An arginine, the first of three crowded into a four-residue stretch, marked the site on the target, a gamma-butyrobetaine hydroxylase-like N-terminal domain-containing protein from Planctomycetota. The binder was an antibody Fv, numbered here sequentially along each chain. All structures and binding effects that follow were model predictions, not experimental findings.

Target: MSDCRPLAIRRCRDGGIEIDWSDGTQSVYSPQFLRDACPCATCREKRTVPTETNPLQVLQPSDVVEMAVSAMEPVGQYAYKIFFSDGHDSGIYTLEYLHELG

Starting design: VH: EVQLVESGGGLVKPGGSLKLSCAASGFTVSKRRMSWVRQSPEKRLEWVAEVRAKTDKTYYPDTLTGRFTISRDNAKNTLYLEMTSLRSEDTAMYYCASFILLEEYWGQGTLVTVSA VL: DIVMTQSPSSLAVSVGEKVTMSCRSSQSLLWLGKNKNNLAWFQQKPGQSPKMLIYWASKRLSGVPDRFTGSGSGTDFTLTISSVQAEDLAVYYCKQDDVDETFGGGTKLEIK

A model of the two together, with the target as the first chain:
Amino acid sequence: MSDCRPLAIRRCRDGGIEIDWSDGTQSVYSPQFLRDACPCATCREKRTVPTETNPLQVLQPSDVVEMAVSAMEPVGQYAYKIFFSDGHDSGIYTLEYLHELG
Amino acid sequence: EVQLVESGGGLVKPGGSLKLSCAASGFTVSKRRMSWVRQSPEKRLEWVAEVRAKTDKTYYPDTLTGRFTISRDNAKNTLYLEMTSLRSEDTAMYYCASFILLEEYWGQGTLVTVSA
Amino acid sequence: DIVMTQSPSSLAVSVGEKVTMSCRSSQSLLWLGKNKNNLAWFQQKPGQSPKMLIYWASKRLSGVPDRFTGSGSGTDFTLTISSVQAEDLAVYYCKQDDVDETFGGGTKLEIK
């Protein structure tokens, strides 16, 4: 019984990541997708509460932040803590979760 | 059996255009990151275009932005490189390639010569 | 952008001699997680497409002879051929894939 393991993790020009898996599959994650899928308690809570949107509000240039993965740090043998360009660093992504997301 | 077969190279004058093709068999081009890599007469290898797996996001070196366009046709399982405003320094062997660790694929290349 | 610099640009040796060639990157290629480097070595024999020899800086691909050894970490990497053979006539490239992909300029190995 073999566990699915990353053979390579690389950064993409869009600020996301790409993973080559031991089962022969390749997963690509945009930075915003990973950020939206953050498994920390705060982010899970935000996903269950609808975001209020004002369609008449005009975004200012400073309100547009290009999301990027800024760093990854292993947590044990089976997870990574992922750091984002918005300063968010609370998410611990298991390898299983990353494989399922991909 | 995996194969990548490039075509569309040839002799073109400076300022001209070419569209290269790369027919793939043995795998699905939309499921892997696909790249064009060129090799100059001096044997320097240079990545020139990339399209990501599963998405249509494309990337280019800053020096080539605006002149080269990578695309793929999933129905034909074929990758393309459209080159415009060609210069003599674009003379090279152009390879279609896909890089998954332990499963890298290269075509045999198609020669582009830009000469007056 | 990560710049890869290889040296020497060419060298010629006799069969049985040891060769060492180097590759330096403009920034660290250590994988996010500190265990592996996103650096590969490729061999291109005359008339052929490039083929990978080594990945993670030091791991030989299946079927690559033991005489090929990759070493180094971070920004400085070395490919060593312990006893060169006639079929080793090729251009050797390093490639990083930490952020996109960049090749070094190549080292041409000639056999005297």
């Amino acid at each position: 019984m073999s566990d699915c393991r990353p053979l390579a993790i690389r950064r993409c020009r869009d600020g996301g990541i790409e993973i080559d898996w031991s089962d022969g599959t390749q997963s690509v994650y945009s930075p915003q997708f990973l950020r939206d899928a953050c498994p920390c308690a705060t982010c899970r809570e935000k996903r269950t509460v609808p975001t209020e949107t004002n369609p008449l509000q005009v975004l200012q240039p400073s309100d547009v932040v290009e999301m990027a993965v800024s760093a990854m740090e292993p947590v044990g043998q089976y997870a990574y803590k992922i750091f984002f360009s918005d300063g968010h660093d609370s998410g611990i992504y298991t390898l299983e979760y990353l494989h399922e997301l991909g | 059996e995996v194969q990548l077969v490039e075509s569309g190279g040839g002799l073109v004058k400076p300022g001209g255009s070419l569209k290269l093709s790369c027919a793939a068999s043995g795998f699905t081009v939309s499921k892997r990151r696909m790249s064009w890599v060129r090799q100059s007469p001096e044997k320097r290898l240079e990545w020139v275009a990339e399209v990501r797996a599963k998405t249509d996001k494309t990337y280019y070196p800053d020096t080539l932005t605006g002149r080269f366009t990578i695309s793929r046709d999933n129905a034909k399982n074929t990758l393309y490189l459209e080159m415009t405003s060609l210069r003599s320094e674009d003379t090279a062997m152009y390879y279609c390639a896909s890089f998954i660790l332990l499963e890298e694929y290269w075509g045999q290349g198609t020669l582009v010569t830009v000469s007056a | 952008d990560i710049v890869m610099t290889q040296s020497p640009s060419s060298l010629a040796v006799s069969v049985g001699e040891k060769v060492t060639m180097s590759c330096r990157s403009s920034q660290s290629l250590l994988w996010l997680g500190k265990n592996k480097n996103n650096l590969a070595w490729f061999q291109q024999k005359p008339g052929q497409s490039p083929k990978m020899l080594i990945y993670w800086a030091s791991k030989r691909l299946s079927g690559v002879p033991d005489r090929f050894t990759g070493s180094g970490s971070g920004t400085d990497f070395t490919l060593t051929i312990s006893s060169v053979q006639a079929e080793d006539l090729a251009v050797y490239y390093c490639k990083q894939d930490d952020v996109d992909e960049t090749f070094g300029g190549g080292t041409k190995l000639e056999i005297k």

In the starting model, light-chain Asp97, Asp98 and Asp100 formed salt bridges with target Arg10, Arg11 and Arg13, respectively. Heavy-chain Arg33 paired with target Glu18, while hydrophobic residues from both chains covered the target strand from Leu7 to Ile9.

The first candidate, with arginine in place of heavy-chain Tyr59 and lysine in place of heavy-chain Leu101, was computed to be unfavorable. Tyr59 had rested against target Arg13, and Leu101 against target Leu7 and Ala8. The new pose was uncertain, but positive charges plausibly suited neither an arginine neighbor nor a nonpolar patch.

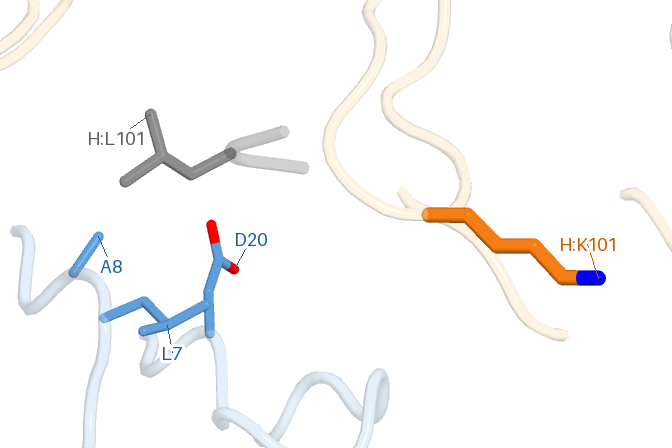
Lysine in place of heavy-chain Leu101, overlaid on the earlier pose near target Leu7, Ala8 and Asp20, with the old side chain gray, the new one orange and target residues blue. Dashes in these pictures mark polar contacts in a single prediction; a bond that most other predictions lack is treated as absent in the text.

Tyrosine in place of heavy-chain Ile100, with asparagine and leucine in place of light-chain Asp98 and Asp100, was also computed to be unfavorable. The mutations removed the acidic partners of target Arg11 and Arg13 and enlarged a residue lying against target Asp20 and Gln26. No reliable pose emerged to separate these effects.

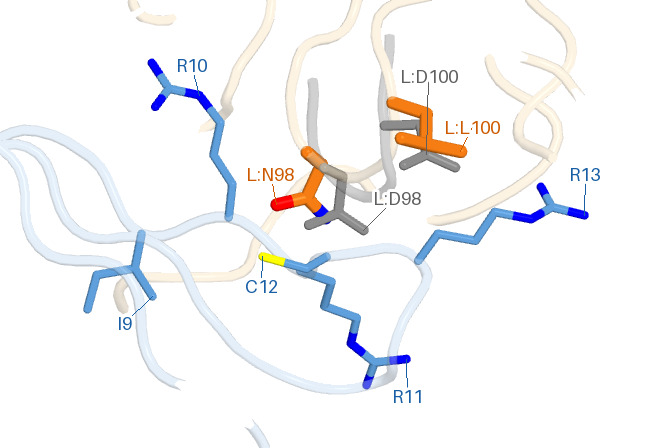
Asparagine and leucine in place of light-chain Asp98 and Asp100, beside target Arg11 and Arg13.

Serine in place of light-chain Asn38 gave an unfavorable computed result. The asparagine had only grazed target Ile9, and the mutant could not be placed confidently, so the contacts did not explain the loss.

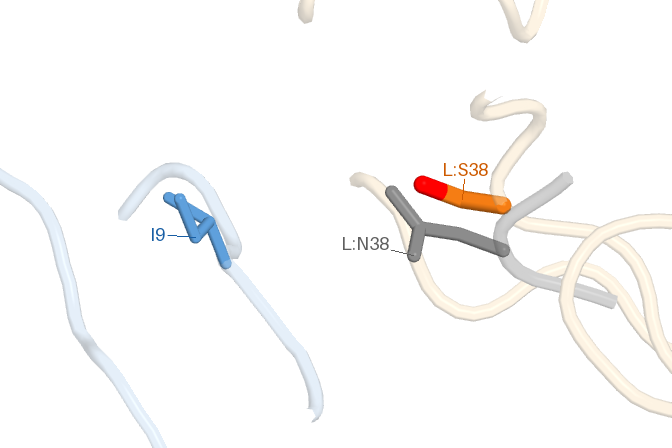
Serine in place of light-chain Asn38, near target Ile9.

Isoleucine in place of both heavy-chain Arg33 and light-chain Trp31, plus alanine in place of light-chain Gly33, was computed to be unfavorable. The pose was unresolved, but isoleucine could not have kept the arginine's salt bridge to target Glu18. Changes beside target Ile9 and Met72 may also have mattered.

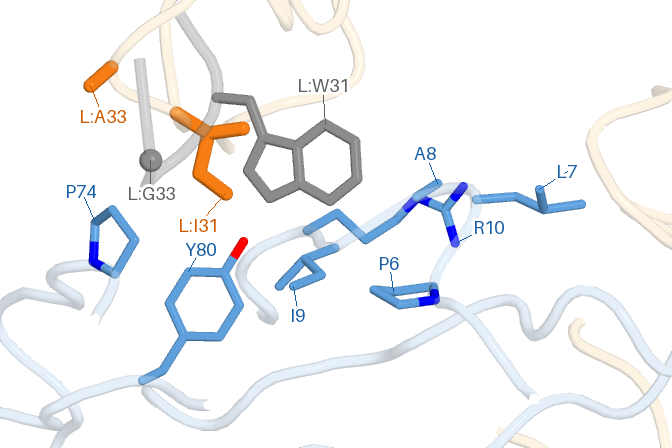
Isoleucine and alanine in place of light-chain Trp31 and Gly33, overlaid on the earlier pose near target Ile9 and Pro74.

Glutamine in place of heavy-chain Arg52, together with asparagine in place of light-chain Asp98, was computed to be favorable. Gln52 lay against target Val28, whereas the arginine had touched Cys12. Asn98 gave up the salt bridge to target Arg11 but kept their backbone hydrogen bond, suggesting that this charge was dispensable. The candidate became the working design.

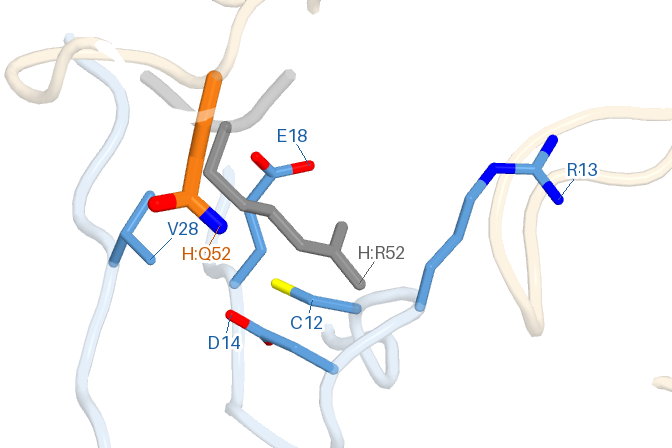
Glutamine in place of heavy-chain Arg52, near target Cys12 and Val28.

For tyrosine, serine and glutamate in place of heavy-chain Arg33, Ala53 and Lys54, the computed effect was strongly unfavorable. All three original residues had contacted target Gln26, and Arg33 had also paired with Glu18. Losing positive charge near that acid was a possible cause, although the new pose was unreliable.

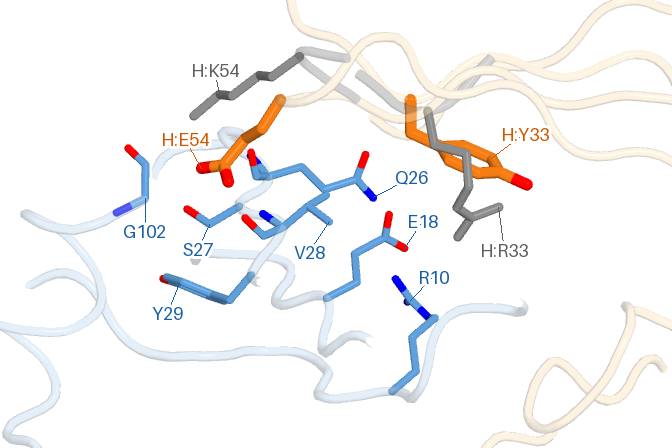
Tyrosine and glutamate in place of heavy-chain Arg33 and Lys54, overlaid on the earlier pose near target Glu18 and Gln26.

Glycine and threonine in place of heavy-chain Glu50 and Leu101, with glutamine in place of light-chain Asn98, were computed to be about neutral. Glu50 had only brushed target Arg13. Thr101 still touched target Leu7 and added a side-chain hydrogen bond to Asp20, while Gln98 preserved the backbone bond to target Arg11. Heavy-chain Tyr59 lost its hold on target Asp14, perhaps offsetting the gains, and the mutations were not retained.

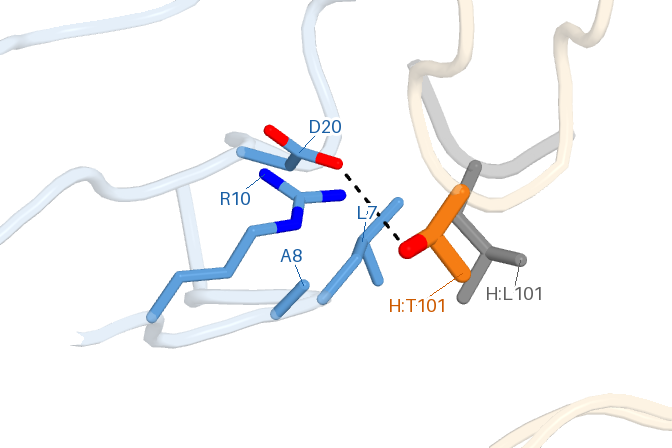
Threonine in place of heavy-chain Leu101, beside target Leu7, Ala8 and Asp20.

Methionine in place of light-chain Trp31 was computed to be strongly favorable and entered the working design. The tryptophan had covered target Leu7, Ala8 and Ile9; methionine touched only the latter two. Elsewhere, heavy-chain Glu50 replaced light-chain Asp97 as the salt-bridge partner of target Arg10. A flexible, unbranched side chain may have let the loops settle better, even while covering less surface.

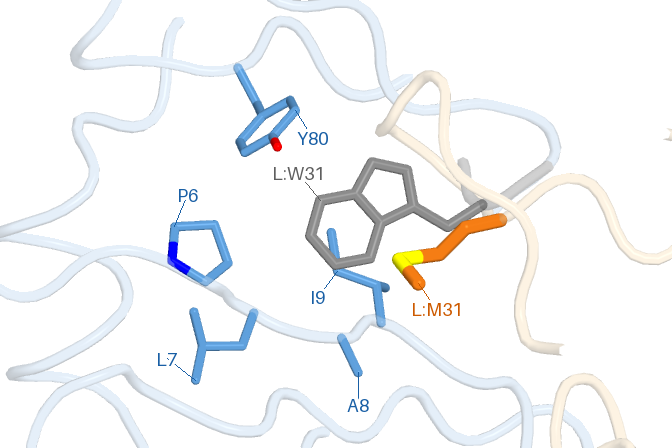
Methionine in place of light-chain Trp31, along target Leu7, Ala8 and Ile9.

A strongly unfavorable result was computed for glutamine and lysine in place of heavy-chain Arg33 and Tyr59, combined with isoleucine in place of light-chain Leu32. No dependable pose was found. The mutations removed a positive charge from target Glu18, put one near target Arg13, and reshaped a side chain nestled among target Ile9, Arg11, Ala71 and Met72.

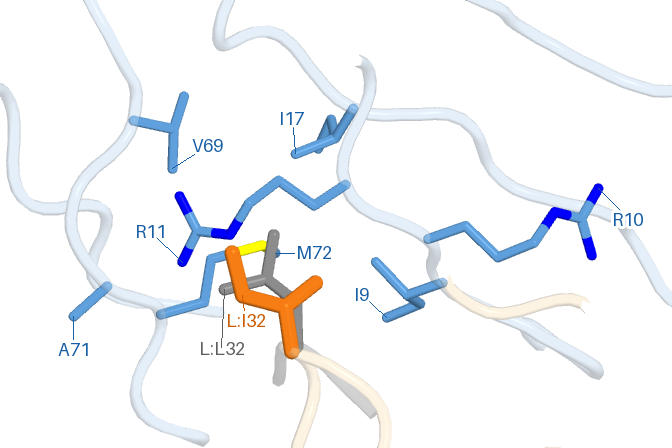
Isoleucine in place of light-chain Leu32, among target Ile9, Arg11, Ala71 and Met72.

Glutamate and tyrosine in place of heavy-chain Ile100 and Leu101, with glycine in place of light-chain Asn98, were computed to be highly unfavorable. The geometry remained uncertain. Glutamate might have repelled target Asp20, tyrosine might have crowded target Leu7 and Ala8, and glycine could have loosened the backbone bonded to target Arg11.

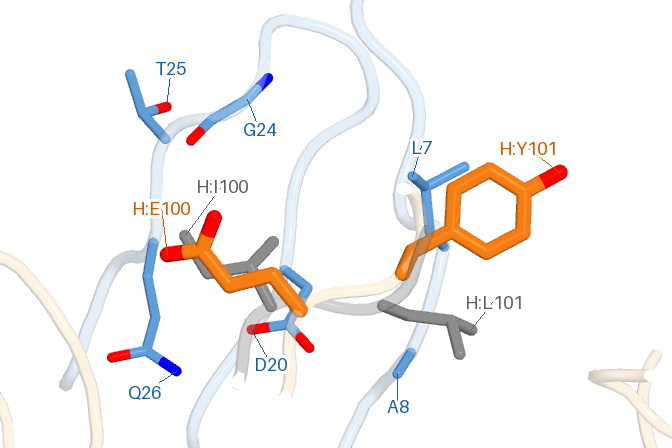
Glutamate and tyrosine in place of heavy-chain Ile100 and Leu101, near target Leu7, Asp20 and Gln26.

With aspartate and lysine in place of light-chain Leu32 and Trp56, the computed outcome was strongly unfavorable. Asp32 left most of the leucine's contacts behind and scarcely reached target Met72. Lys56 kept the hydrogen bond to the backbone of target Leu7 but no longer packed against that residue. Both charges apparently came at the expense of useful nonpolar contact.

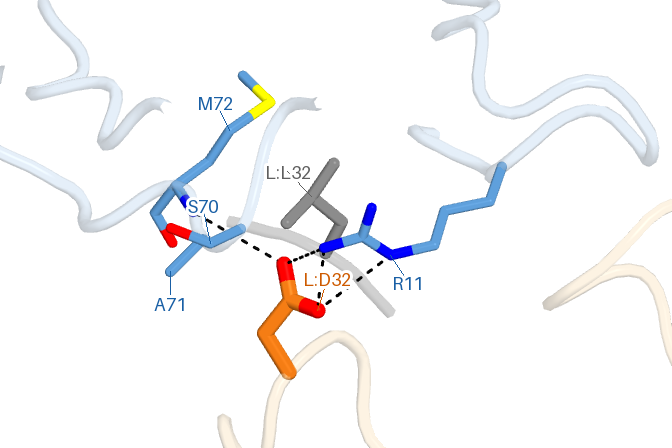
Aspartate in place of light-chain Leu32, with the old binder overlaid on the new pose near target Arg11, Ala71 and Met72.

Proline and glutamine in place of heavy-chain Ala53 and Tyr59, with glycine in place of light-chain Asp100, were computed to be favorable. Pro53 met target Val28 rather than Gln26, and Gln59 largely withdrew from target Arg13 and Asp14. Gly100 lacked the salt bridge to Arg13 but bonded backbone to backbone with target Arg11. Heavy-chain Glu50 now paired with Arg13 and heavy-chain Gln52 bonded to Asp14, apparently compensating. All three mutations joined the working design, their individual contributions unknown.

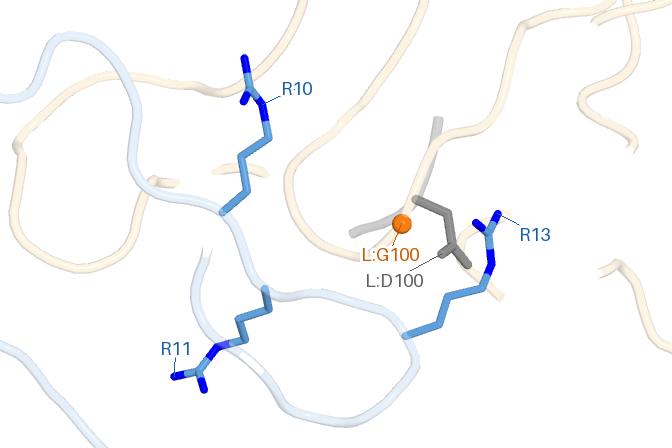
Glycine in place of light-chain Asp100, beside target Arg10, Arg11 and Arg13.

Lysine in place of heavy-chain Arg33, with phenylalanine and threonine in place of light-chain Asn38 and Val99, was computed to be strongly unfavorable. Lys33 preserved the salt bridge to target Glu18, so that pairing alone was insufficient. Phe38 exchanged a hydrogen bond to the backbone of target Ile9 for contact with Arg10, Thr99 hardly reached target Arg11, and heavy-chain Ile100 lost its packing.

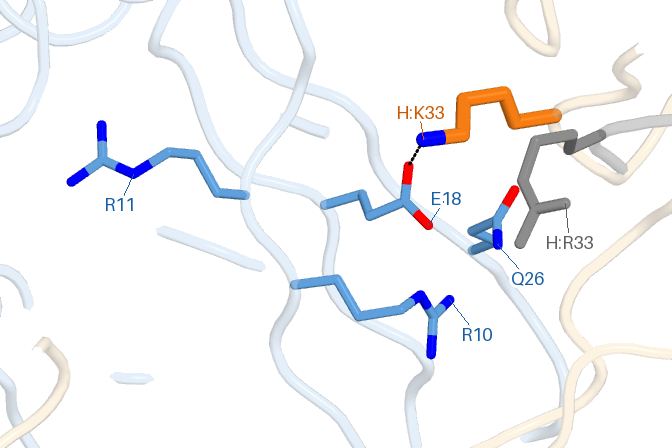
Lysine in place of heavy-chain Arg33, near target Arg10, Glu18 and Gln26.

Glutamate in place of heavy-chain Arg33, with tyrosine and glutamate in place of light-chain Leu32 and Asp97, had a strongly unfavorable computed effect. Tyr32 added contact with target Ile17 and hydrogen bonds to Arg11 and the Ser70 backbone, while Glu97 kept the salt bridge to target Arg10. Glu33, however, faced the like charge of target Glu18, a repulsion that may have outweighed those additions.

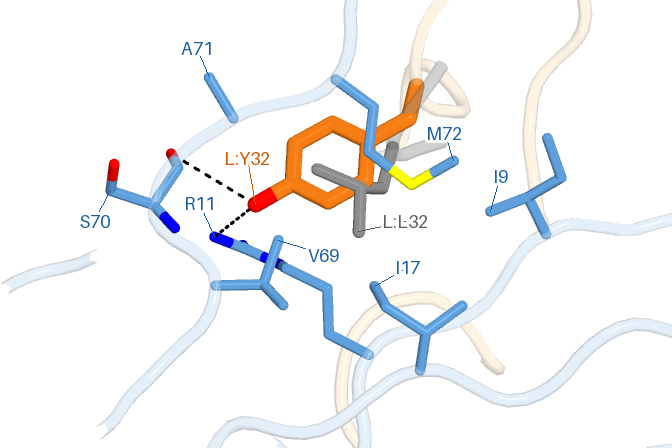
Tyrosine in place of light-chain Leu32, among target Arg11, Ile17, Ser70 and Met72.

Asparagine and aspartate in place of heavy-chain Arg32 and Glu50 were computed to be highly unfavorable. Position 32 stayed peripheral, near target Gln26, but the shorter Asp50 lost the salt bridge to target Arg13. Since glycine there had been tolerated in an earlier combination, Glu50 may have become important only once light-chain Asp100 was gone.

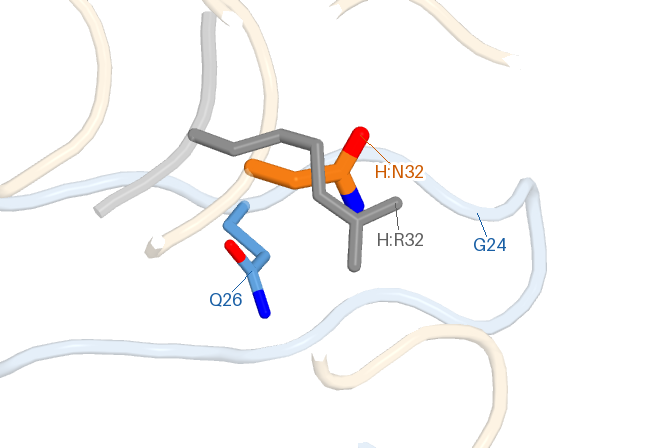
Asparagine in place of heavy-chain Arg32, near target Gly24 and Gln26.

Lysine in place of light-chain Gly100 was computed to be unfavorable. The backbone bond to target Arg11 disappeared, lysine only skimmed Arg13, and heavy-chain Glu50 lost its salt bridge to that arginine. Bulk and positive charge probably both disturbed this crowded, basic corner.

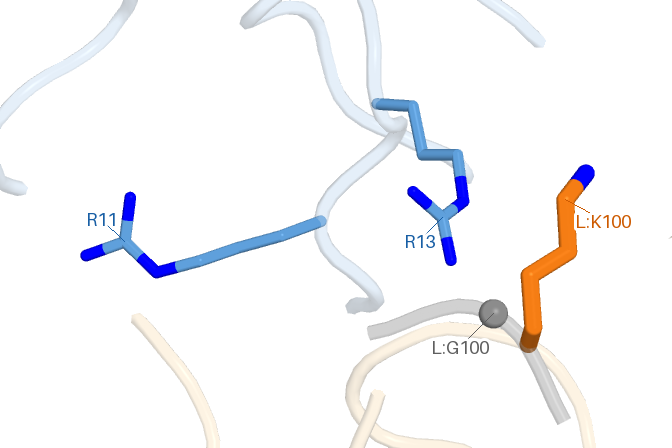
Lysine in place of light-chain Gly100, near target Arg11 and Arg13.

The best design overall carried heavy-chain Gln52, Pro53 and Gln59 with light-chain Met31, Asn98 and Gly100. It was computed to be far more favorable than the start, with a confidently modelled interface.

Final design: VH: EVQLVESGGGLVKPGGSLKLSCAASGFTVSKRRMSWVRQSPEKRLEWVAEVQPKTDKTQYPDTLTGRFTISRDNAKNTLYLEMTSLRSEDTAMYYCASFILLEEYWGQGTLVTVSA VL: DIVMTQSPSSLAVSVGEKVTMSCRSSQSLLMLGKNKNNLAWFQQKPGQSPKMLIYWASKRLSGVPDRFTGSGSGTDFTLTISSVQAEDLAVYYCKQDNVGETFGGGTKLEIK

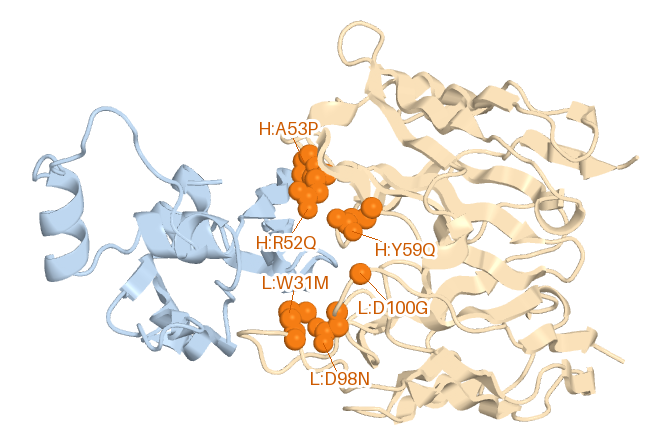
The final complex, with the target pale blue, the binder pale orange and side chains differing from the start as orange spheres.

For this target, the predictions favored well-placed acids opposite its arginines: light-chain Asp97 at Arg10 and heavy-chain Glu50 at Arg13. Target Arg11 was served by backbone bonds from light-chain Asn98 and Gly100. Heavy-chain Arg33 paired with target Glu18, and every candidate replacing it fared worse, though always with other mutations present. The target's nonpolar surface around Leu7, Ile9 and Met72 suited light-chain Met31, Leu32 and Trp56, while heavy-chain Ile100 and Leu101 covered target Asp20 and its surroundings. The predictions argued against new positive charge beside target Arg13, acids facing target Glu18 or Asp20, and charged side chains on the nonpolar patch.